A surface that mixes exposed hydrophobic side chains with charged ones poses a double problem: a binder has to cover the greasy parts without leaving a charge cut off from both water and partners. The largely helical site considered here, on the Escherichia two-component-system connector protein AriR, was such a surface, and the binder was a nanobody. All structures were computed, and every verdict on binding was a prediction drawn from a modelled interface, with nothing measured.

Target sequence: MSMQSQGMNFEMNLYAYLNKYDSRLSEEKLAIDKAVRDLYLYNEHVDNKSIILKLLSFLSSADDIVEKDIIRNALEVVLIFTLDDI

Starting nanobody: QVQLVESGGGVVQPGRSLRLSCAASGFTSSSYVEGWYRQAPGKQRELVASINSSGSIKNYADSVKGRFTISRDNSKNTMYLQMNSLKPEDTAVYYCAKVEIYDDILLGLYWGQGTQVTVSS

Predicted starting complex, target first:
Amino acid sequence: MSMQSQGMNFEMNLYAYLNKYDSRLSEEKLAIDKAVRDLYLYNEHVDNKSIILKLLSFLSSADDIVEKDIIRNALEVVLIFTLDDI
Amino acid sequence: QVQLVESGGGVVQPGRSLRLSCAASGFTSSSYVEGWYRQAPGKQRELVASINSSGSIKNYADSVKGRFTISRDNSKNTMYLQMNSLKPEDTAVYYCAKVEIYDDILLGLYWGQGTQVTVSS
């Protein structure tokens, strides 16, 4: 069951973009999903800013160049649709 | 010495166009997202448009969709806002802003000083 489907307060435009506009963003969607799940597992508040901070944490700990690029692209997607929140 | 410098503002009649530029210099971190904000007198600052580092992903406020176009030229480290079909409600100080991330910590937005756009007959 996707964490996004259980009453979370998400920006609908973010997930609409991820699902409709570019199939190349499937790995980026998985990274965002992982950030959300991680926040949930540790009873942290899930909002756009906490997702950004979690993705930055993943970026900091990543060693692989491809993985880093995926996380960086995911950050850009989240930031684009949440820039008015920061 | 980091710096964001806006230019291209002015006074124009309704229905006319302006092109704003935001030149960035002195930044050593990679740019994730940059944007244009505006603030009219007595109103809160609002996001107008945003663009990612490659220019492949863009977002617009509903009030400007179809009229404004954000773009960038990475060779000049400059972001643009093409504003067509200007209306009196577009009157505001326009700011460019750059996401500031240092050592994987989100610090917020770095702001330019702003450029005035006035749309009036």

Residues were numbered sequentially along each chain, without an antibody scheme. Each variant carried replacements in the nanobody and was compared with the parent, the best design up to that point.

The first replacement, N52->P, changed a CDR2 asparagine that hydrogen-bonded to target E76 and lay against E76 and I80. It was predicted to weaken binding greatly. No reliable pose emerged, so new contacts could not be assigned. Proline cannot donate a hydrogen bond and may also have distorted the loop.

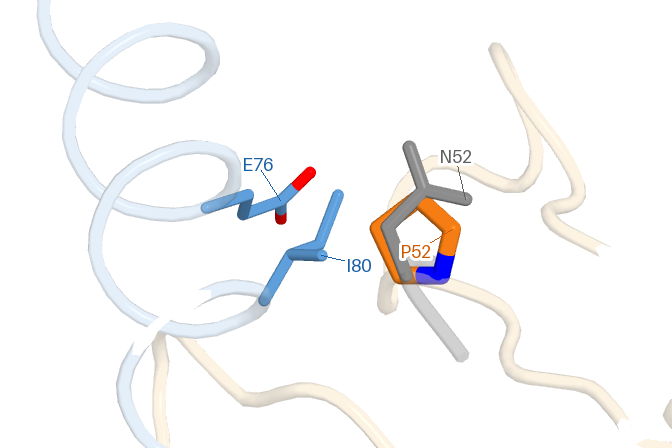
N52->P beside target E76 and I80, with the old side chain in gray, the new one in orange and target residues in blue. Here and below, any dashes link polar atoms that lie close in one sampled model; the text counts only contacts that most of the models share.

In CDR3, I105->N replaced an isoleucine with no consistent target contact. This variant came out ahead in the prediction and became the parent. N105 rested on target L56 and S60. In CDR1, S31 and the Y32 backbone gained hydrogen bonds to target E76, and S31 met R72, while Y32 stopped packing against both. The benefit may have come partly from that distant adjustment.

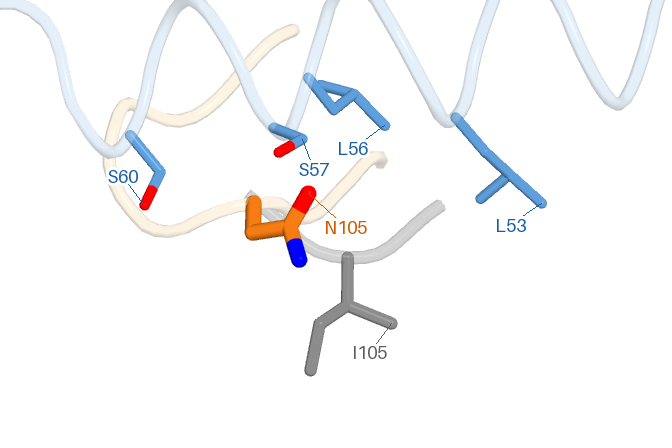
I105->N with target L53, L56, S57 and S60.

V99->I lengthened a CDR3 side chain that touched target L79. Predicted binding was essentially unchanged, and the valine stayed. I99 reached L83 as well, and binder D103 formed a salt bridge with target K68, but binder Y37 and N59 lost their packing against L83 and F81, respectively. Gains and losses plausibly cancelled.

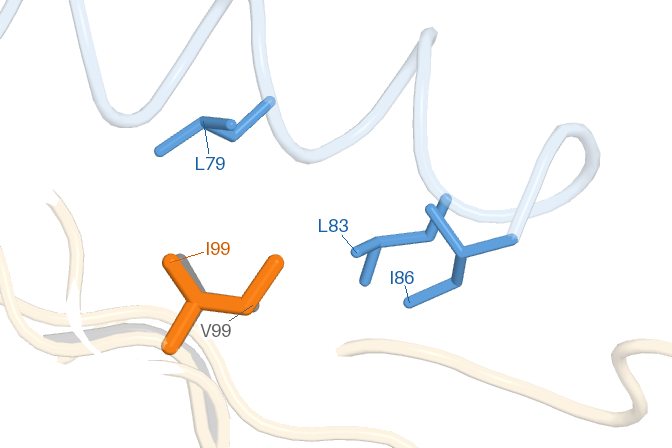
V99->I with target L79, L83 and I86.

Binder I57, in CDR2, had contacted target Y17 and I80 before the replacement I57->P. The result was a far poorer predicted binder, which could not be placed on the target with confidence. Proline's ring probably constrained the backbone unfavorably while offering less reach toward those residues.

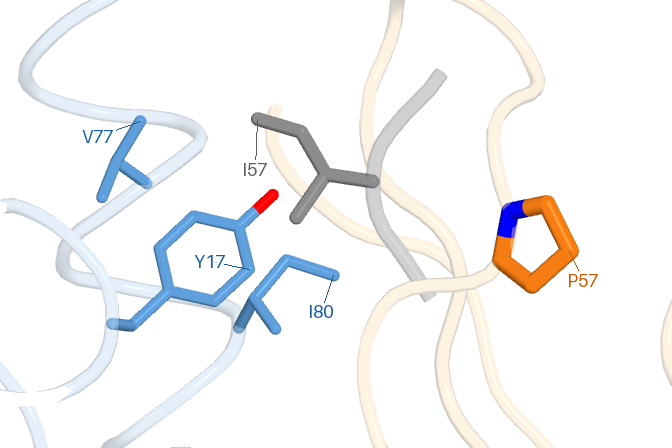
I57->P laid onto the parent's pose, near target Y17, V77 and I80.

V33->I added a carbon to a CDR1 valine nestled among target E76, L79, I80 and L83. The modelled interaction got weaker. I33 touched the same residues, while binder N59 lost target F81 and binder D103 paired with K68. The contacts gave no clear explanation, though the space may have been too tight for extra bulk.

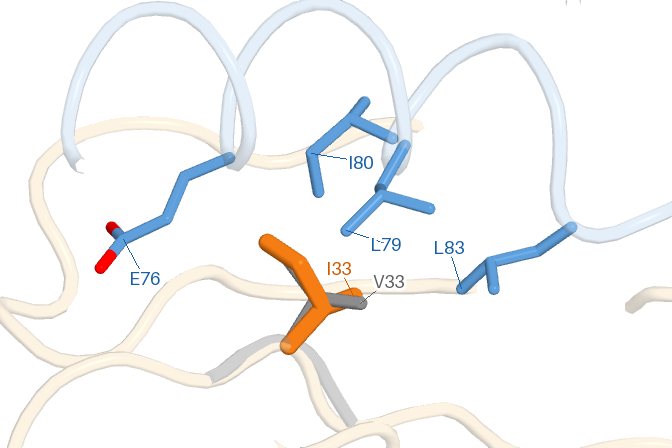
V33->I among target E76, L79, I80 and L83.

With S50->E, an acid replaced a CDR2 serine that only grazed target I80 and L83. The variant came out far behind in the prediction. In a shifted pose, E50 hydrogen-bonded to target Y17 and touched I80 but sat near D84, and binder S31 lost its hold on R72 and E76. Repulsion from D84 and the longer side chain were both likely contributors.

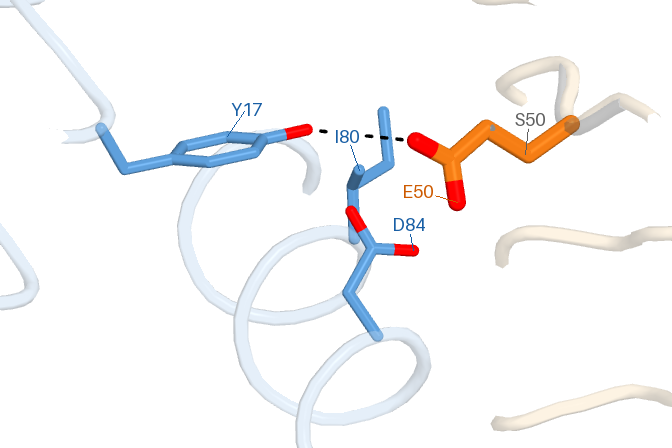
S50->E near target Y17, I80 and D84, with the parent laid onto the new pose.

The next variant combined K58->T in CDR2 with G108->Y in CDR3, where neither old residue had a lasting target contact. The pair was predicted to strengthen binding, and both were carried forward. The T58 backbone hydrogen-bonded to target Y17, whereas Y108 found no regular partner. Threonine may have helped position the backbone, but neither replacement was tested alone, so neither could be credited.

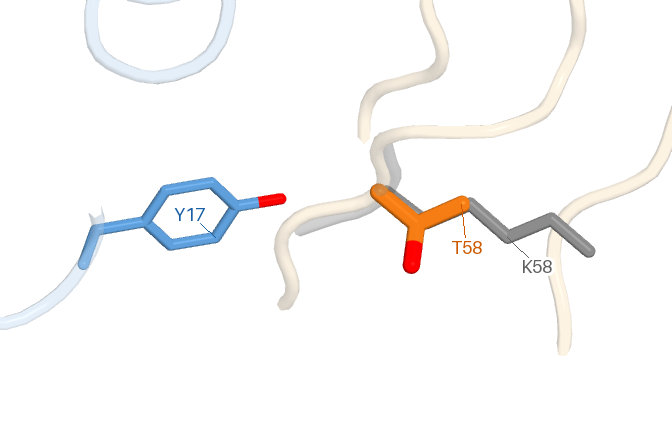
K58->T beside target Y17.

S50->D replaced the serine that now touched target I80 and hydrogen-bonded to its backbone. The modelled interaction became much weaker. D50 lay against I80 and L83 without that bond, and binder S31 and Y32 lost their bonds to target E76. Aspartate is shorter than glutamate, so the shared problem was probably a carboxylate set against hydrophobic residues.

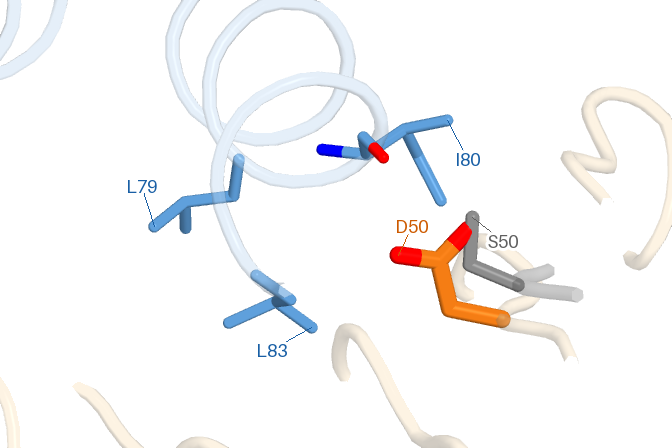
S50->D with target L79, I80 and L83.

I57->L moved the branch point of a side chain then touching target Y17, L25 and I80. It gave a better predicted binder, which took over as the parent. L57 kept Y17 and L25 and exchanged I80 for V77, while binder N59 gained a hydrogen bond to the I80 backbone. With hydrophobicity nearly constant, shape was the likely reason.

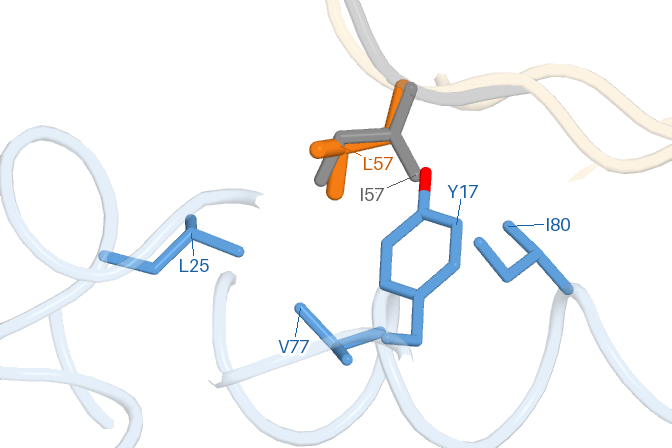
I57->L with target Y17, L25, V77 and I80.

Y32->I in CDR1 came together with L109->H in CDR3. The Y32 backbone had bonded to target E76, and L109 had leaned on D84. This combination fell behind in the prediction. I32 touched L79, and H109 contacted D84 and D85 and bonded to the L83 backbone, but binder positions 31 and 32 no longer bonded to E76. That loss may have outweighed the gains, although the replacements' effects could not be separated.

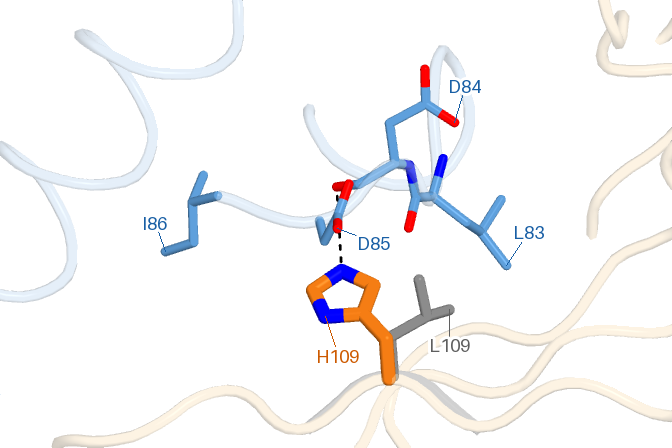
L109->H with target L83, D84, D85 and I86.

N105->D put a charge where asparagine rested on target L56 and S60. The prediction stayed about level, and the parent was retained. D105 merely brushed those residues, suggesting that close contact there contributed little.

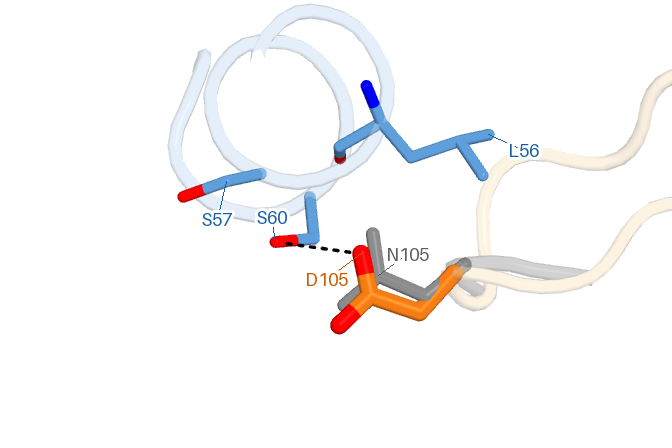
N105->D with target L56, S57 and S60.

V33->A and V99->Y shrank one valine and enlarged another. V33 had touched target E76, L79, I80 and L83, and V99 had touched L79, L83 and I86. Together they were predicted to weaken binding. A33 made only a backbone hydrogen bond to E76, Y99 retained only L79, and binder S31 and Y32 lost their E76 bonds. Poorer coverage of the hydrophobic patch was a plausible cause, attributable only to the pair.

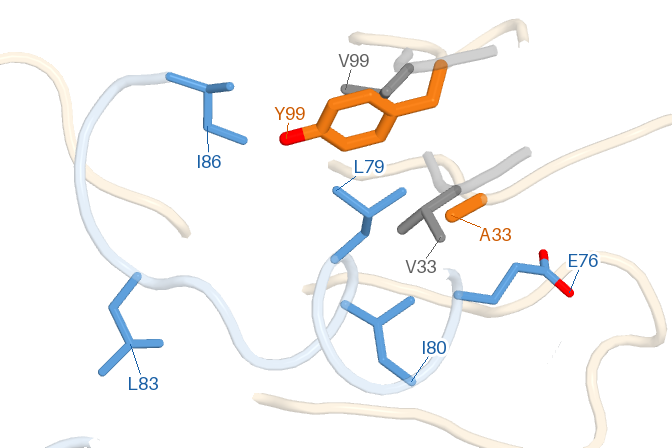
V33->A and V99->Y with target E76, L79, I80, L83 and I86.

S31->D altered a CDR1 serine that contacted target R72 and hydrogen-bonded to E76. The variant was a poorer predicted binder. D31 formed a salt bridge with R72 but lost the bond to E76 and placed its negative charge beside that glutamate, which apparently cost more than the bridge returned.

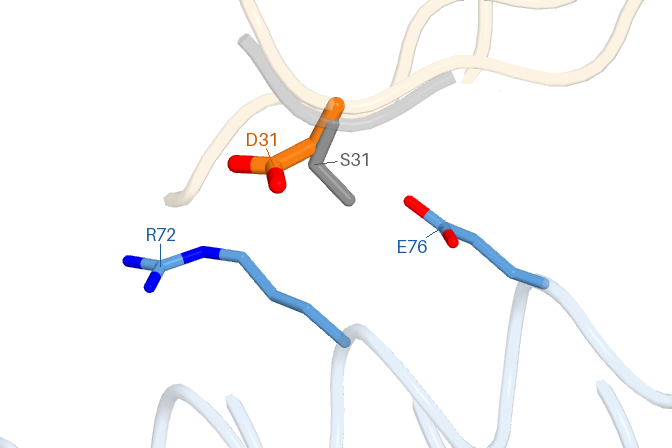
S31->D with target R72 and E76.

S50->D was then paired with K98->V in CDR3. S50 had packed against target I80 and bonded to its backbone, while K98 had only skimmed L83. Predicted binding weakened sharply. D50 again met I80 and L83 without the bond, V98 had no persistent contact, and binder Y37 lost its hydrogen bonds to target D84. The aspartate was the likely cause, having been similarly damaging alone.

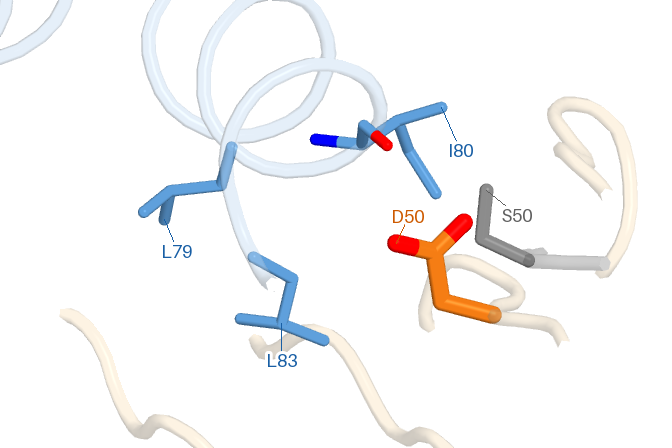
S50->D, from the paired variant, with target L79, I80 and L83.

N105->I restored the starting residue in place of the asparagine lying on target L56 and S60. The modelled interaction held about steady, so N105 remained. I105 only brushed L56, and binder D103 lost a salt bridge to target R72 as binder D104 gained one to K68. Asparagine's earlier advantage thus seemed to depend on the surrounding design.

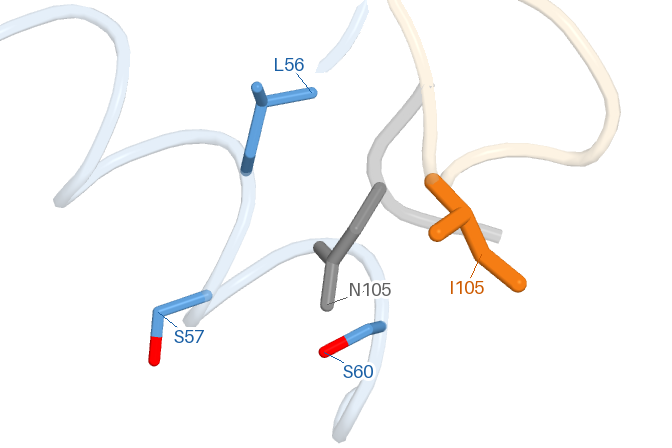
N105->I with target L56, S57 and S60.

S31->N accompanied V33->A in CDR1, where S31 had engaged target R72 and E76, and V33 had sat among E76, L79, I80 and L83. The variant roughly tied with the parent in the prediction and was not adopted. N31 preserved the serine's contacts, including the hydrogen bond, and A33 still touched L79 and L83. A neutral donor and a smaller hydrophobic residue appeared tolerable, at least together.

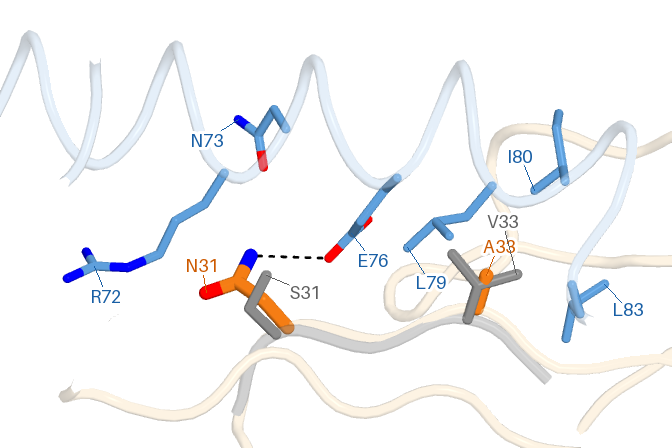
S31->N and V33->A with target R72, N73, E76, L79, I80 and L83.

V33->W introduced an indole ring where valine met target E76, L79, I80 and L83. It came out far behind in the prediction, with no dependable pose. Crowding was the likely reason, consistent with the milder setback from isoleucine.

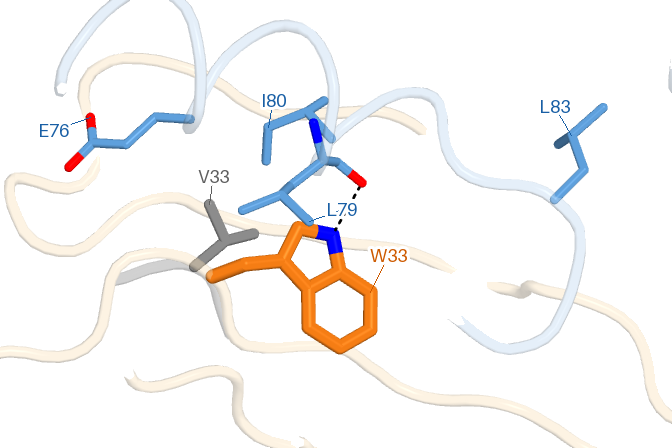
V33->W with target E76, L79, I80 and L83.

The best design overall carried I57->L, K58->T, I105->N and G108->Y. It was a far better predicted binder than the starting nanobody, and its interface was modelled with confidence.

Final nanobody: QVQLVESGGGVVQPGRSLRLSCAASGFTSSSYVEGWYRQAPGKQRELVASINSSGSLTNYADSVKGRFTISRDNSKNTMYLQMNSLKPEDTAVYYCAKVEIYDDNLLYLYWGQGTQVTVSS

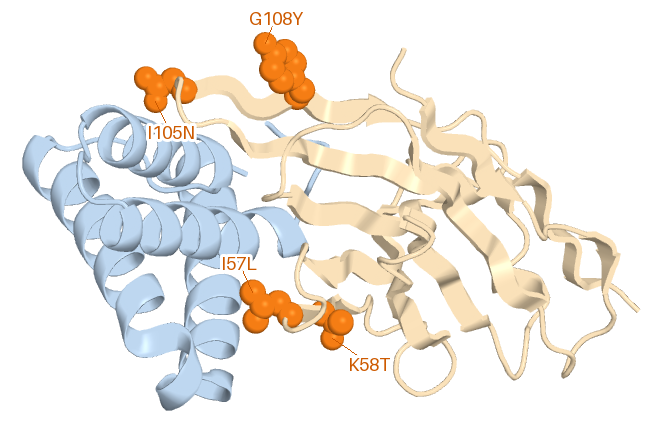
The final complex, with AriR in pale blue, the nanobody in pale orange and side chains that differ from the start as orange spheres.

Taken together, the predictions favored neutral hydrogen-bond donors around target E76, supplied by binder S31, N52, S53 and the Y32 backbone. They favored compact hydrophobic side chains at binder positions 33 and 99 over the target's L79, I80 and L83 patch, with valine unsurpassed at both. Position 50 did best with a small, uncharged serine bonding to the I80 backbone, and position 57 with leucine against target Y17, L25 and V77. Binder T58 and Y108 were supported only as a pair, and position 105 was permissive in the later designs. The best model also paired binder Y37 and R45 with target D84, and binder D103 with K68 and R72, though these positions were never varied.

The predictions argued against acids at binder positions 31 and 50, proline at 52 and 57, and side chains larger than valine at 33. New contacts elsewhere did not rescue any variant that gave up the CDR1 hydrogen bonds to target E76.